Engineer: The target is ribosomal protein S6 from Pteridaceae: MPLYDCVLLLKPRVDRKVAVNVMIKLGRLIYAHKGVVTDVKSFGHIHLAYTIKKLSERFNEGHMMQMTFMAPPNLHKDLQYLNTENTLLRWILVKNKGDNWLYEQDMGDESVNSDA

The starting nanobody, numbered sequentially along its chain: DVQLQESGGGLVQAGGSLRLSCAASGSIRSLDILGWWRQAPGKEREFVARIILGALIKLADSVKGRFTISIDSAENTLALQMNRLKPEDTAVYYCFAYDGNEYWGQGTQVTVSS

Here is the predicted structure of the unmutated complex.
């Protein structure tokens, strides 16, 4: 059963309870497909390098979250509901191949970029 | 079917700076992950930097404090600012993008002389 990372970018002013419910709904879907959630991370509030437009609104910041899980490949079809979530600006699903560049984050160690 | 083209490589003295650019054939905003990899002669291709959803930045330990990755939305380019270059930074630098499929540029040579 493949390992995946799902990265979620939510609107900047989403209530904490709403953000938790988005993650719970995703977790329930994974378990319904006999999958297993192995990690959940929050990267907190972040600023984007570009503006994302959703409907008539423009966003240059958001809340970034990640869920790591094992699931069958056909789960991808049922993740399309994320495209209808009003609170979600963007999501990506990436197969976790164990490569350190894609699956490691600089969440608490971002001092390097500021030294330039 | 995203095509990536690197530019900005060249010869520079140690301690110098270079700025690499990567142009994408489609909107760079539609690419979920953007990054830079490099390959020195006789070595495996190694990670340099990436940015996820225009926000989450990671740099390789060997370039932290010296390199900066950025997106120029107006120019539709990914950039790599390389400062305090060392001879060990000599490599072919490849632009990378991901939208469900992986895309690679042809590479640009960076040579750092002593």
């Amino acid at each position: 059963m493949p390992l995946y990372d799902c990265v979620l970018l939510l609107k900047p002013r989403v209530d904490r309870k709403v953000a938790v419910n988005v993650m719970i709904k995703l977790g329930r879907l994974i378990y319904a497909h006999k999958g297993v959630v192995t990690d959940v991370k929050s990267f907190g509030h972040i600023h984007l390098a570009y503006t994302i437009k959703k409907l008539s609104e423009r966003f240059n910041e958001g809340h970034m979250m990640q869920m790591t899980f094992m699931a069958p490949p056909n789960l991808h079809k049922d993740l399309q509901y994320l495209n209808t979530e009003n609170t979600l600006l963007r999501w990506i699903l990436v197969k976790n191949k164990g490569d350190n560049w894609l699956y490691e984050q600089d969440m608490g160690d971002e001092s390097v970029n500021s030294d330039a | 079917d995203v095509q990536l083209q690197e530019s900005g490589g060249g010869l520079v003295q140690a301690g110098g700076s270079l700025r690499l650019s990567c142009a994408a054939s489609g909107s760079i905003r539609s690419l979920d992950i953007l990054g830079w990899w490099r390959q020195a002669p006789g070595k495996e291709r190694e990670f340099v930097a990436r940015i996820i959803l225009g926000a989450l930045i990671k740099l390789a330990d060997s370039v932290k404090g010296r390199f900066t990755i950025s997106i120029d939305s107006a120019e539709n380019t990914l950039a790599l600012q390389m400062n305090r270059l060392k001879p060990e930074d000599t490599a072919v630098y490849y632009c990378f993008a991901y939208d469900g499929n992986e895309y690679w540029g042809q590479g640009t040579q960076v040579t750092v002389s002593s």

Analyst: The structures and binding effects here, however plausible, are computed rather than measured.

Engineer: How should D32M with F96L affect complex formation?

Analyst: It is predicted to change little, so the starting design remains the current lead. In CDR1, M32 keeps aspartate's contact with target I92 and adds R90 and N113, while CDR3 position 96 loses its faint touch on target W101. The pose shifts and binder K58 loses its salt bridge, so gains and losses may cancel.

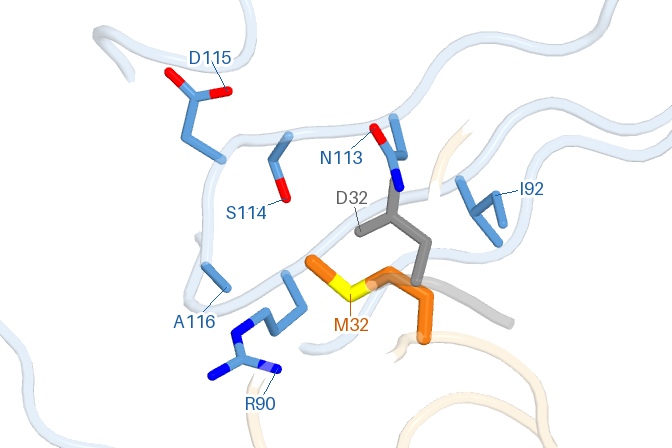
D32M near target R90, I92 and N113, with the old side chain gray, the new one orange and target residues blue. The close-ups each come from a single predicted structure, whose polar contacts are dashed; only those that persist from model to model count as bonds in the text.

Engineer: Claim: G54Y with L59I binds better than the current lead. Agree?

Analyst: Disagree; predicted binding is worse, with no reliable pose. Both CDR2 positions made backbone hydrogen bonds, G54 to target A49 and L59 to target D106. Glycine may permit a close approach that tyrosine obstructs.

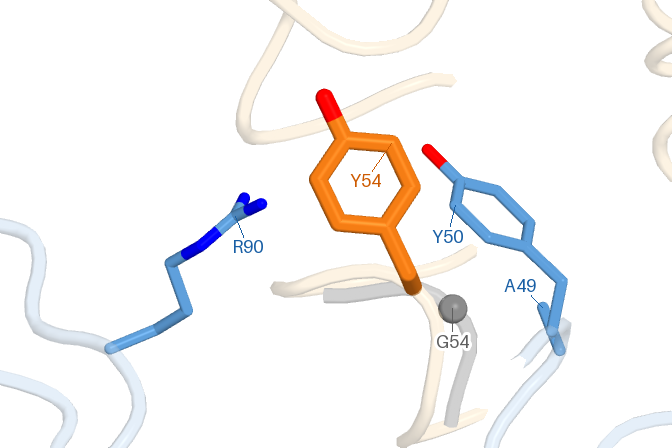
G54Y beside target A49, Y50 and R90.

Engineer: Are D32Q, L56K and Y98I together harmful or helpful?

Analyst: Harmful, by prediction, and the placement becomes uncertain. Binder D32 lay against target I92, Y98 against V94, and CDR2's L56 against F43, M64 and Q105. Putting lysine's charge in that largely nonpolar patch is one plausible cost.

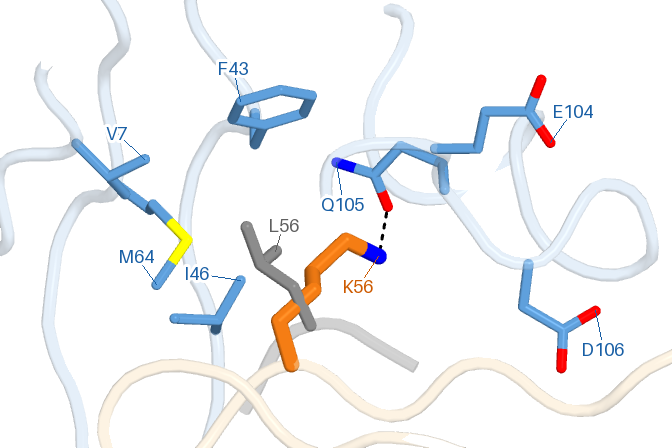
L56K among target F43, M64 and Q105.

Engineer: Does R50K with I51E and L53V outperform the current lead?

Analyst: No, it is predicted to underperform badly, with no dependable pose. In CDR2, R50 bonded to the backbone of target W101 and E104, I51 had no stable contact, and L53 nestled against target V7, M64, R90 and I92. Valine may be too short there, or glutamate may disturb the nanobody's fold.

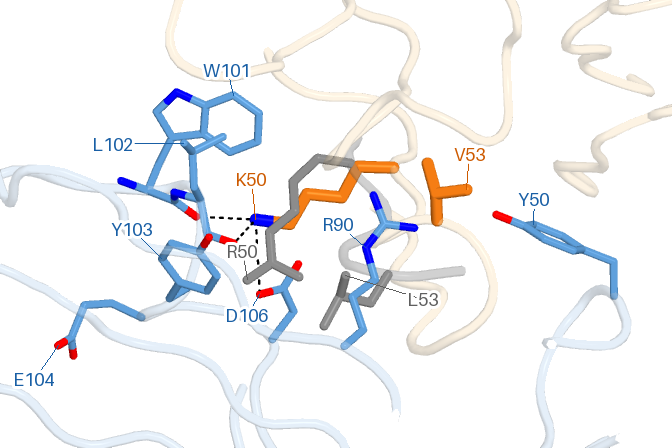
R50K and L53V with target R90, W101 and E104.

Engineer: What do you predict for G54L with F96L?

Analyst: Complex formation is predicted to be disfavoured, and no pose is convincing. F96L, which only grazed target W101 as phenylalanine, appeared in a neutral mutant. Suspicion therefore falls on crowding binder G54's backbone bond to target A49.

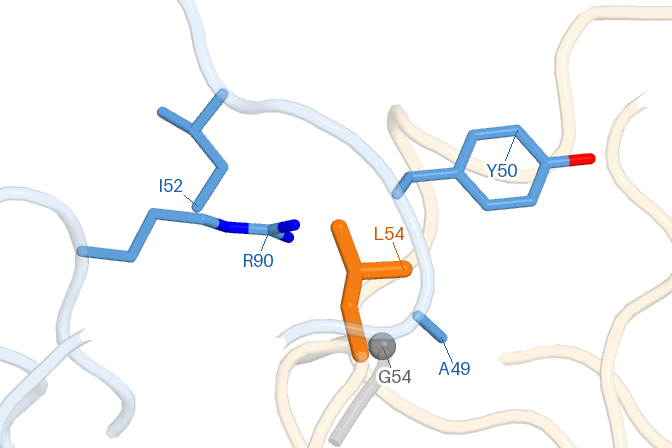
G54L near target A49 and Y50.

Engineer: Suppose I claim D32W with L56F is a better binder.

Analyst: I disagree; it is predicted to bind far worse, without a trustworthy pose. Large rings may not fit where binder D32 met target I92, or where L56 met target F43 and M64.

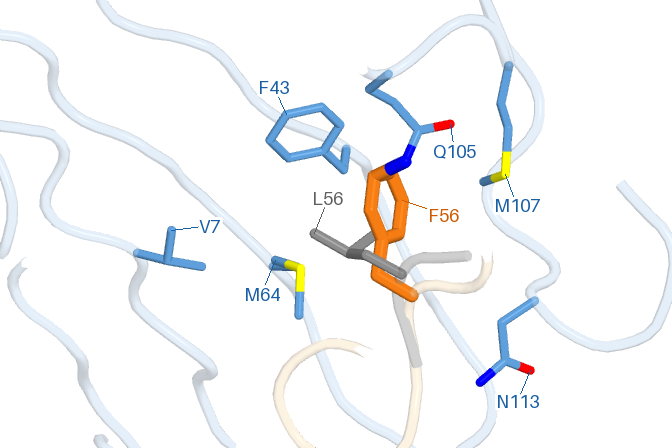
L56F beside target F43, M64 and Q105.

Engineer: Does K58I with E102Q help or harm the complex?

Analyst: It is predicted to help greatly, and becomes the current lead. Salt bridges disappear from CDR2's K58 to target E104 and from CDR3's E102 to target K97. In a shifted pose, I58 rests on target W101, Q102 brushes Y103, D106 and M107, and binder L53, L56 and Y98 add contacts with target W91, I46 and I92 respectively. Nonpolar packing may be worth more here than the charge pairs.

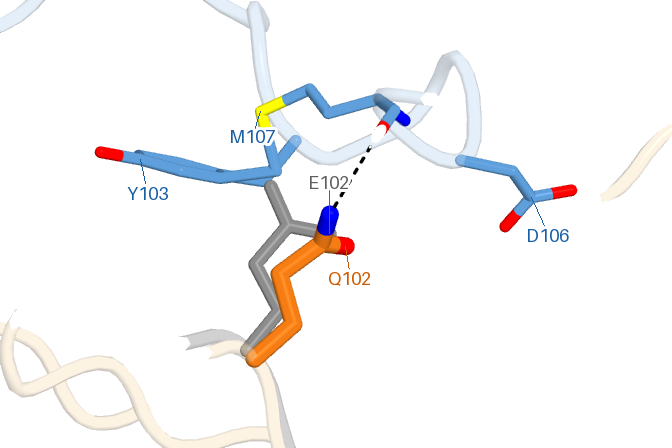
E102Q near target Y103, D106 and M107, with the old binder laid onto the new pose.

Engineer: Is it correct that L31N with Y98P beats the current lead?

Analyst: No, it falls far behind in the predictions and has no settled pose. CDR1's L31 only skimmed target Y50 and R90, while Y98 leaned on target I92. Proline removes that ring and may distort CDR3.

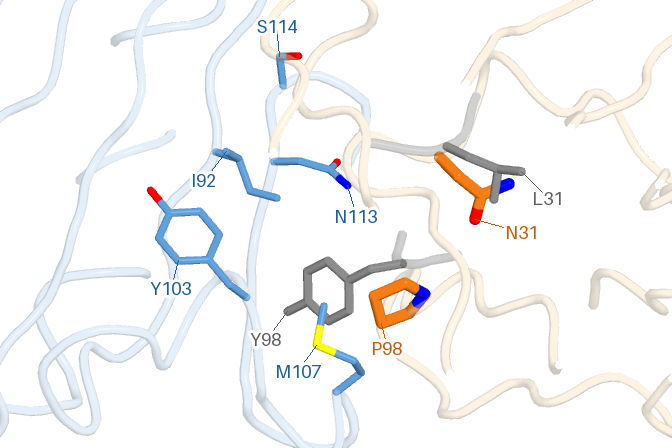
Y98P and L31N with target I92, Y103 and M107.

Engineer: Predict the effect of I58K with Q102D.

Analyst: Complex formation is expected to be strongly disfavoured. K58 trades isoleucine's packing on target W101 for a salt bridge with E104, and D102 swaps light contacts for one with target K97. The pose moves and binder L53 leaves target V7. Restoring both charges again suggests that these bridges accompany a poorer fit.

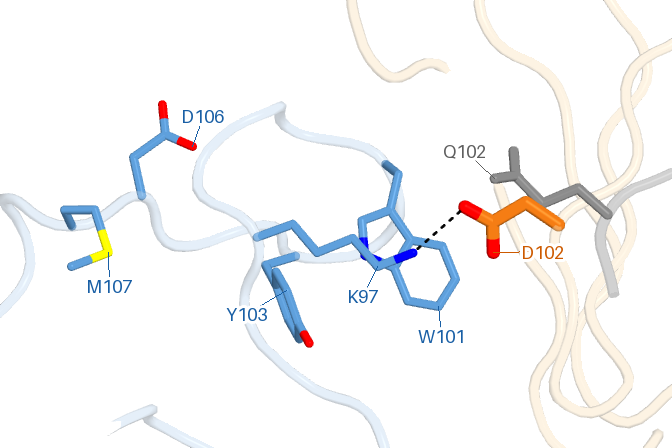
Q102D with target K97, Y103 and D106.

Engineer: Claim: R29P, G100S and Q102E together improve binding.

Analyst: Disagree; modelled binding is worse. CDR1's P29 stays on target Y50 but exchanges a backbone bond with T51 for one with R90, and CDR3's S100 loses glycine's slight touch on target S114. E102 pairs with target K97 as the pose shifts and binder L56 leaves target I46. The acid is again suspect, though not isolated.

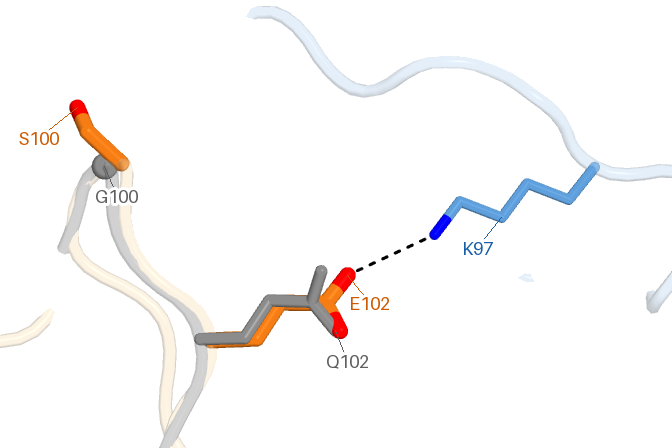
Q102E and G100S with target K97, the old binder laid onto the new pose.

Engineer: Is I52L with I58V helpful or harmful?

Analyst: The prediction is harmful. The pose shifts, and CDR2 position 52 goes from light contact to packing on target V7 and I92. But the shorter V58 no longer reaches target W101, which may outweigh that gain.

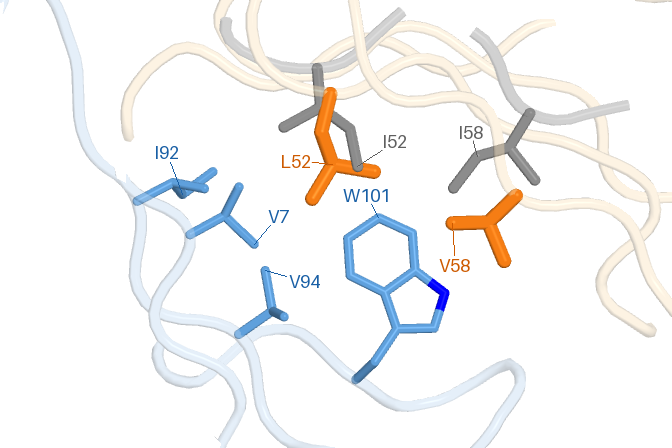
I52L and I58V near target V7, I92 and W101.

Engineer: Does R29T with L56M and D99R outperform the current lead?

Analyst: Yes, it is predicted to, and it becomes the current lead. In a shifted pose, T29 stays on target Y50 and makes backbone bonds with Y50 and R90. Flexible M56 keeps target F43, I46 and M64 and adds L102. CDR3 position 99, previously free, reaches target N113 despite a like charge near R90. No substitution can be credited alone.

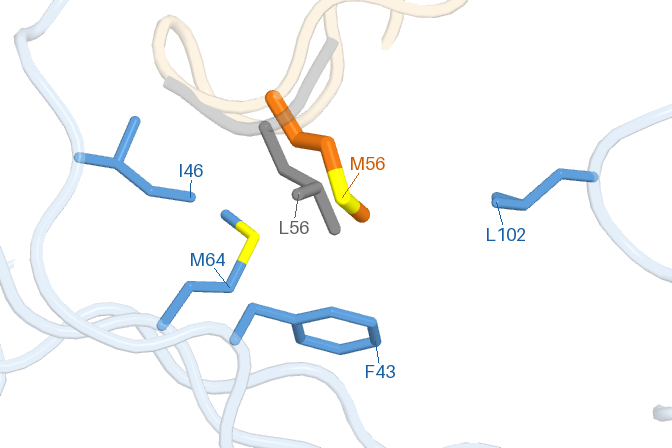
L56M among target F43, I46, M64 and L102.

Engineer: What happens to complex formation with R50K and Y98N?

Analyst: It is predicted to be about the same, so neither is kept. K50 retains arginine's backbone bond and packing with target L102. N98 touches only target V112, giving up tyrosine's contacts with I92, M107, G108 and S111. The contacts don't explain why that costs so little.

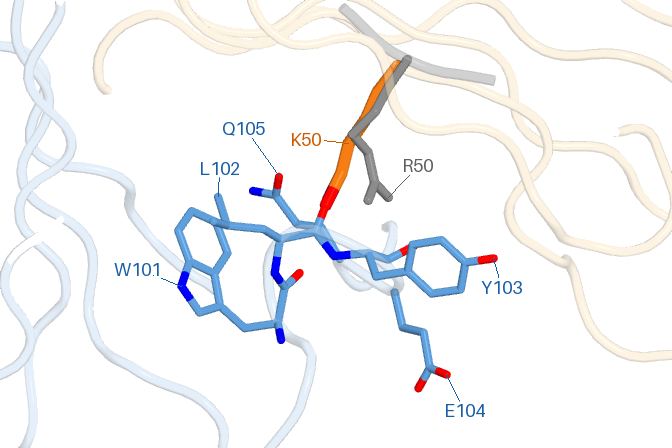
R50K beside target W101, L102 and Y103.

Engineer: Would you agree that S30K with I51P binds better?

Analyst: No, predicted binding is far worse, with no credible pose. CDR1's S30 hardly met target R90, and binder I51 lay on target A49. Lysine could repel that arginine, and proline could deform the start of CDR2.

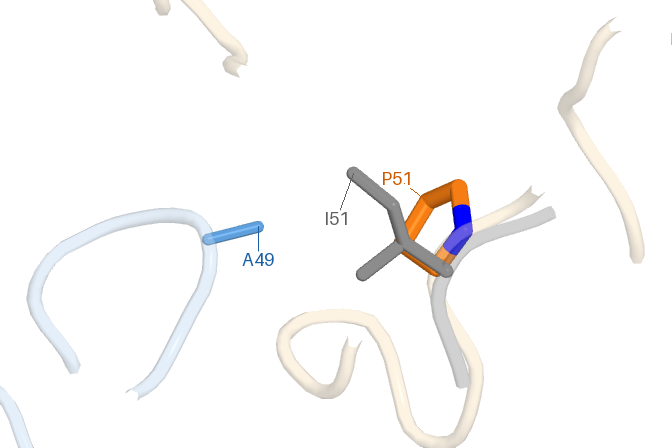
I51P next to target A49.

Engineer: Harmful or helpful: Y98I with Q102L?

Analyst: Predicted to be harmful. Of tyrosine's partners, I98 keeps only target M107, and position 102 moves from target D106 to G108. Binder R50 and I58 also lose their packing on target L102. Since asparagine was tolerated at 98, losing the ring is not a sufficient explanation.

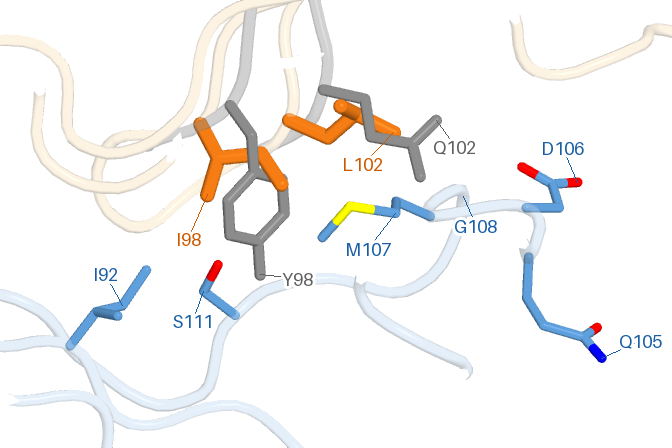
Y98I and Q102L near target D106, M107 and G108.

Engineer: Is it right to say D32I with I52L outperforms the current lead?

Analyst: Yes, by prediction, and both are carried forward. I32 gives up aspartate's salt bridge to target R90 and hydrogen bond to N113, but packs against both and I92. L52 leaves target L102 for glancing contacts, while binder A55 regains target I46. Compact nonpolar packing may suit position 32, though the pair is not separated.

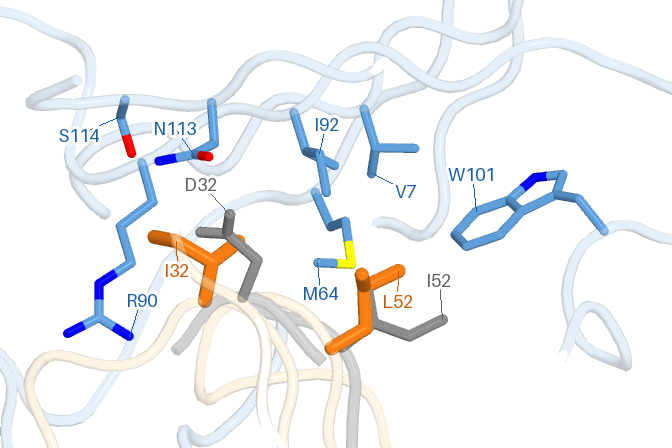
D32I and I52L with target V7, R90, I92 and N113.

Engineer: What is the forecast for A55I with F96L?

Analyst: Complex formation is predicted to be strongly disfavoured, with no clear pose. CDR2's A55 fitted against target L9 and I46, whereas F96 only brushed target Q105 and M107. Given F96L's earlier neutral pairing, isoleucine overfilling alanine's space seems the likelier cause.

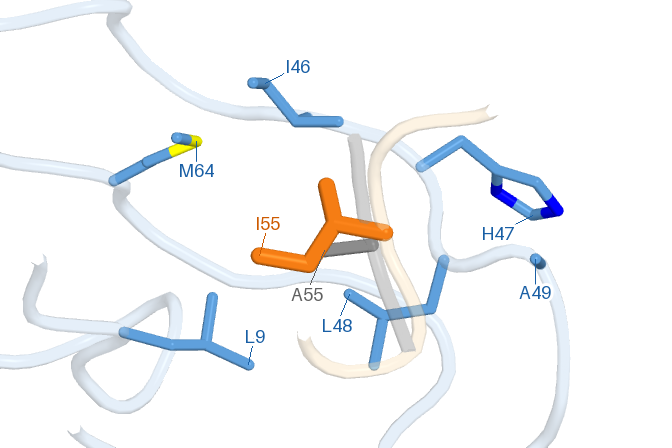
A55I beside target L9 and I46.

Engineer: Which design is best overall?

Analyst: The one carrying R29T, D32I, I52L, L56M, K58I, D99R and E102Q, predicted to bind far better than the start: DVQLQESGGGLVQAGGSLRLSCAASGSITSLIILGWWRQAPGKEREFVARILLGAMIILADSVKGRFTISIDSAENTLALQMNRLKPEDTAVYYCFAYRGNQYWGQGTQVTVSS

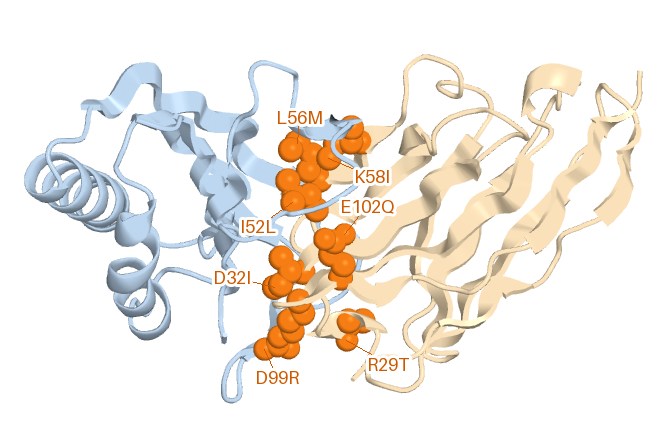
The final complex, with the target pale blue, the binder pale orange and side chains that differ from the start as orange spheres.

Engineer: What does this target want from a binder?

Analyst: The predictions favour nonpolar packing framed by backbone hydrogen bonds. In CDR2, that means L53 against target V7, M64 and R90 to I92, flexible M56 against F43, I46 and M64, and I58 against L102. Binder positions 54 and 55 seem to need small residues, while arginine or lysine at 50 bonds to the backbone of target L102.

In CDR1, they favour T29 and L31 making backbone bonds with target Y50 and R90, and compact I32 on target I92. In CDR3, neutral Q102 sits against target D106 and M107; Y98 makes broad contact but appears replaceable.

They argue against lysine at binder position 58 paired with an acid at 102, bulk at 54 or 55, lysine or phenylalanine at 56, and proline at 51 or 98. These substitutions all came in combinations, so each individual preference is an inference.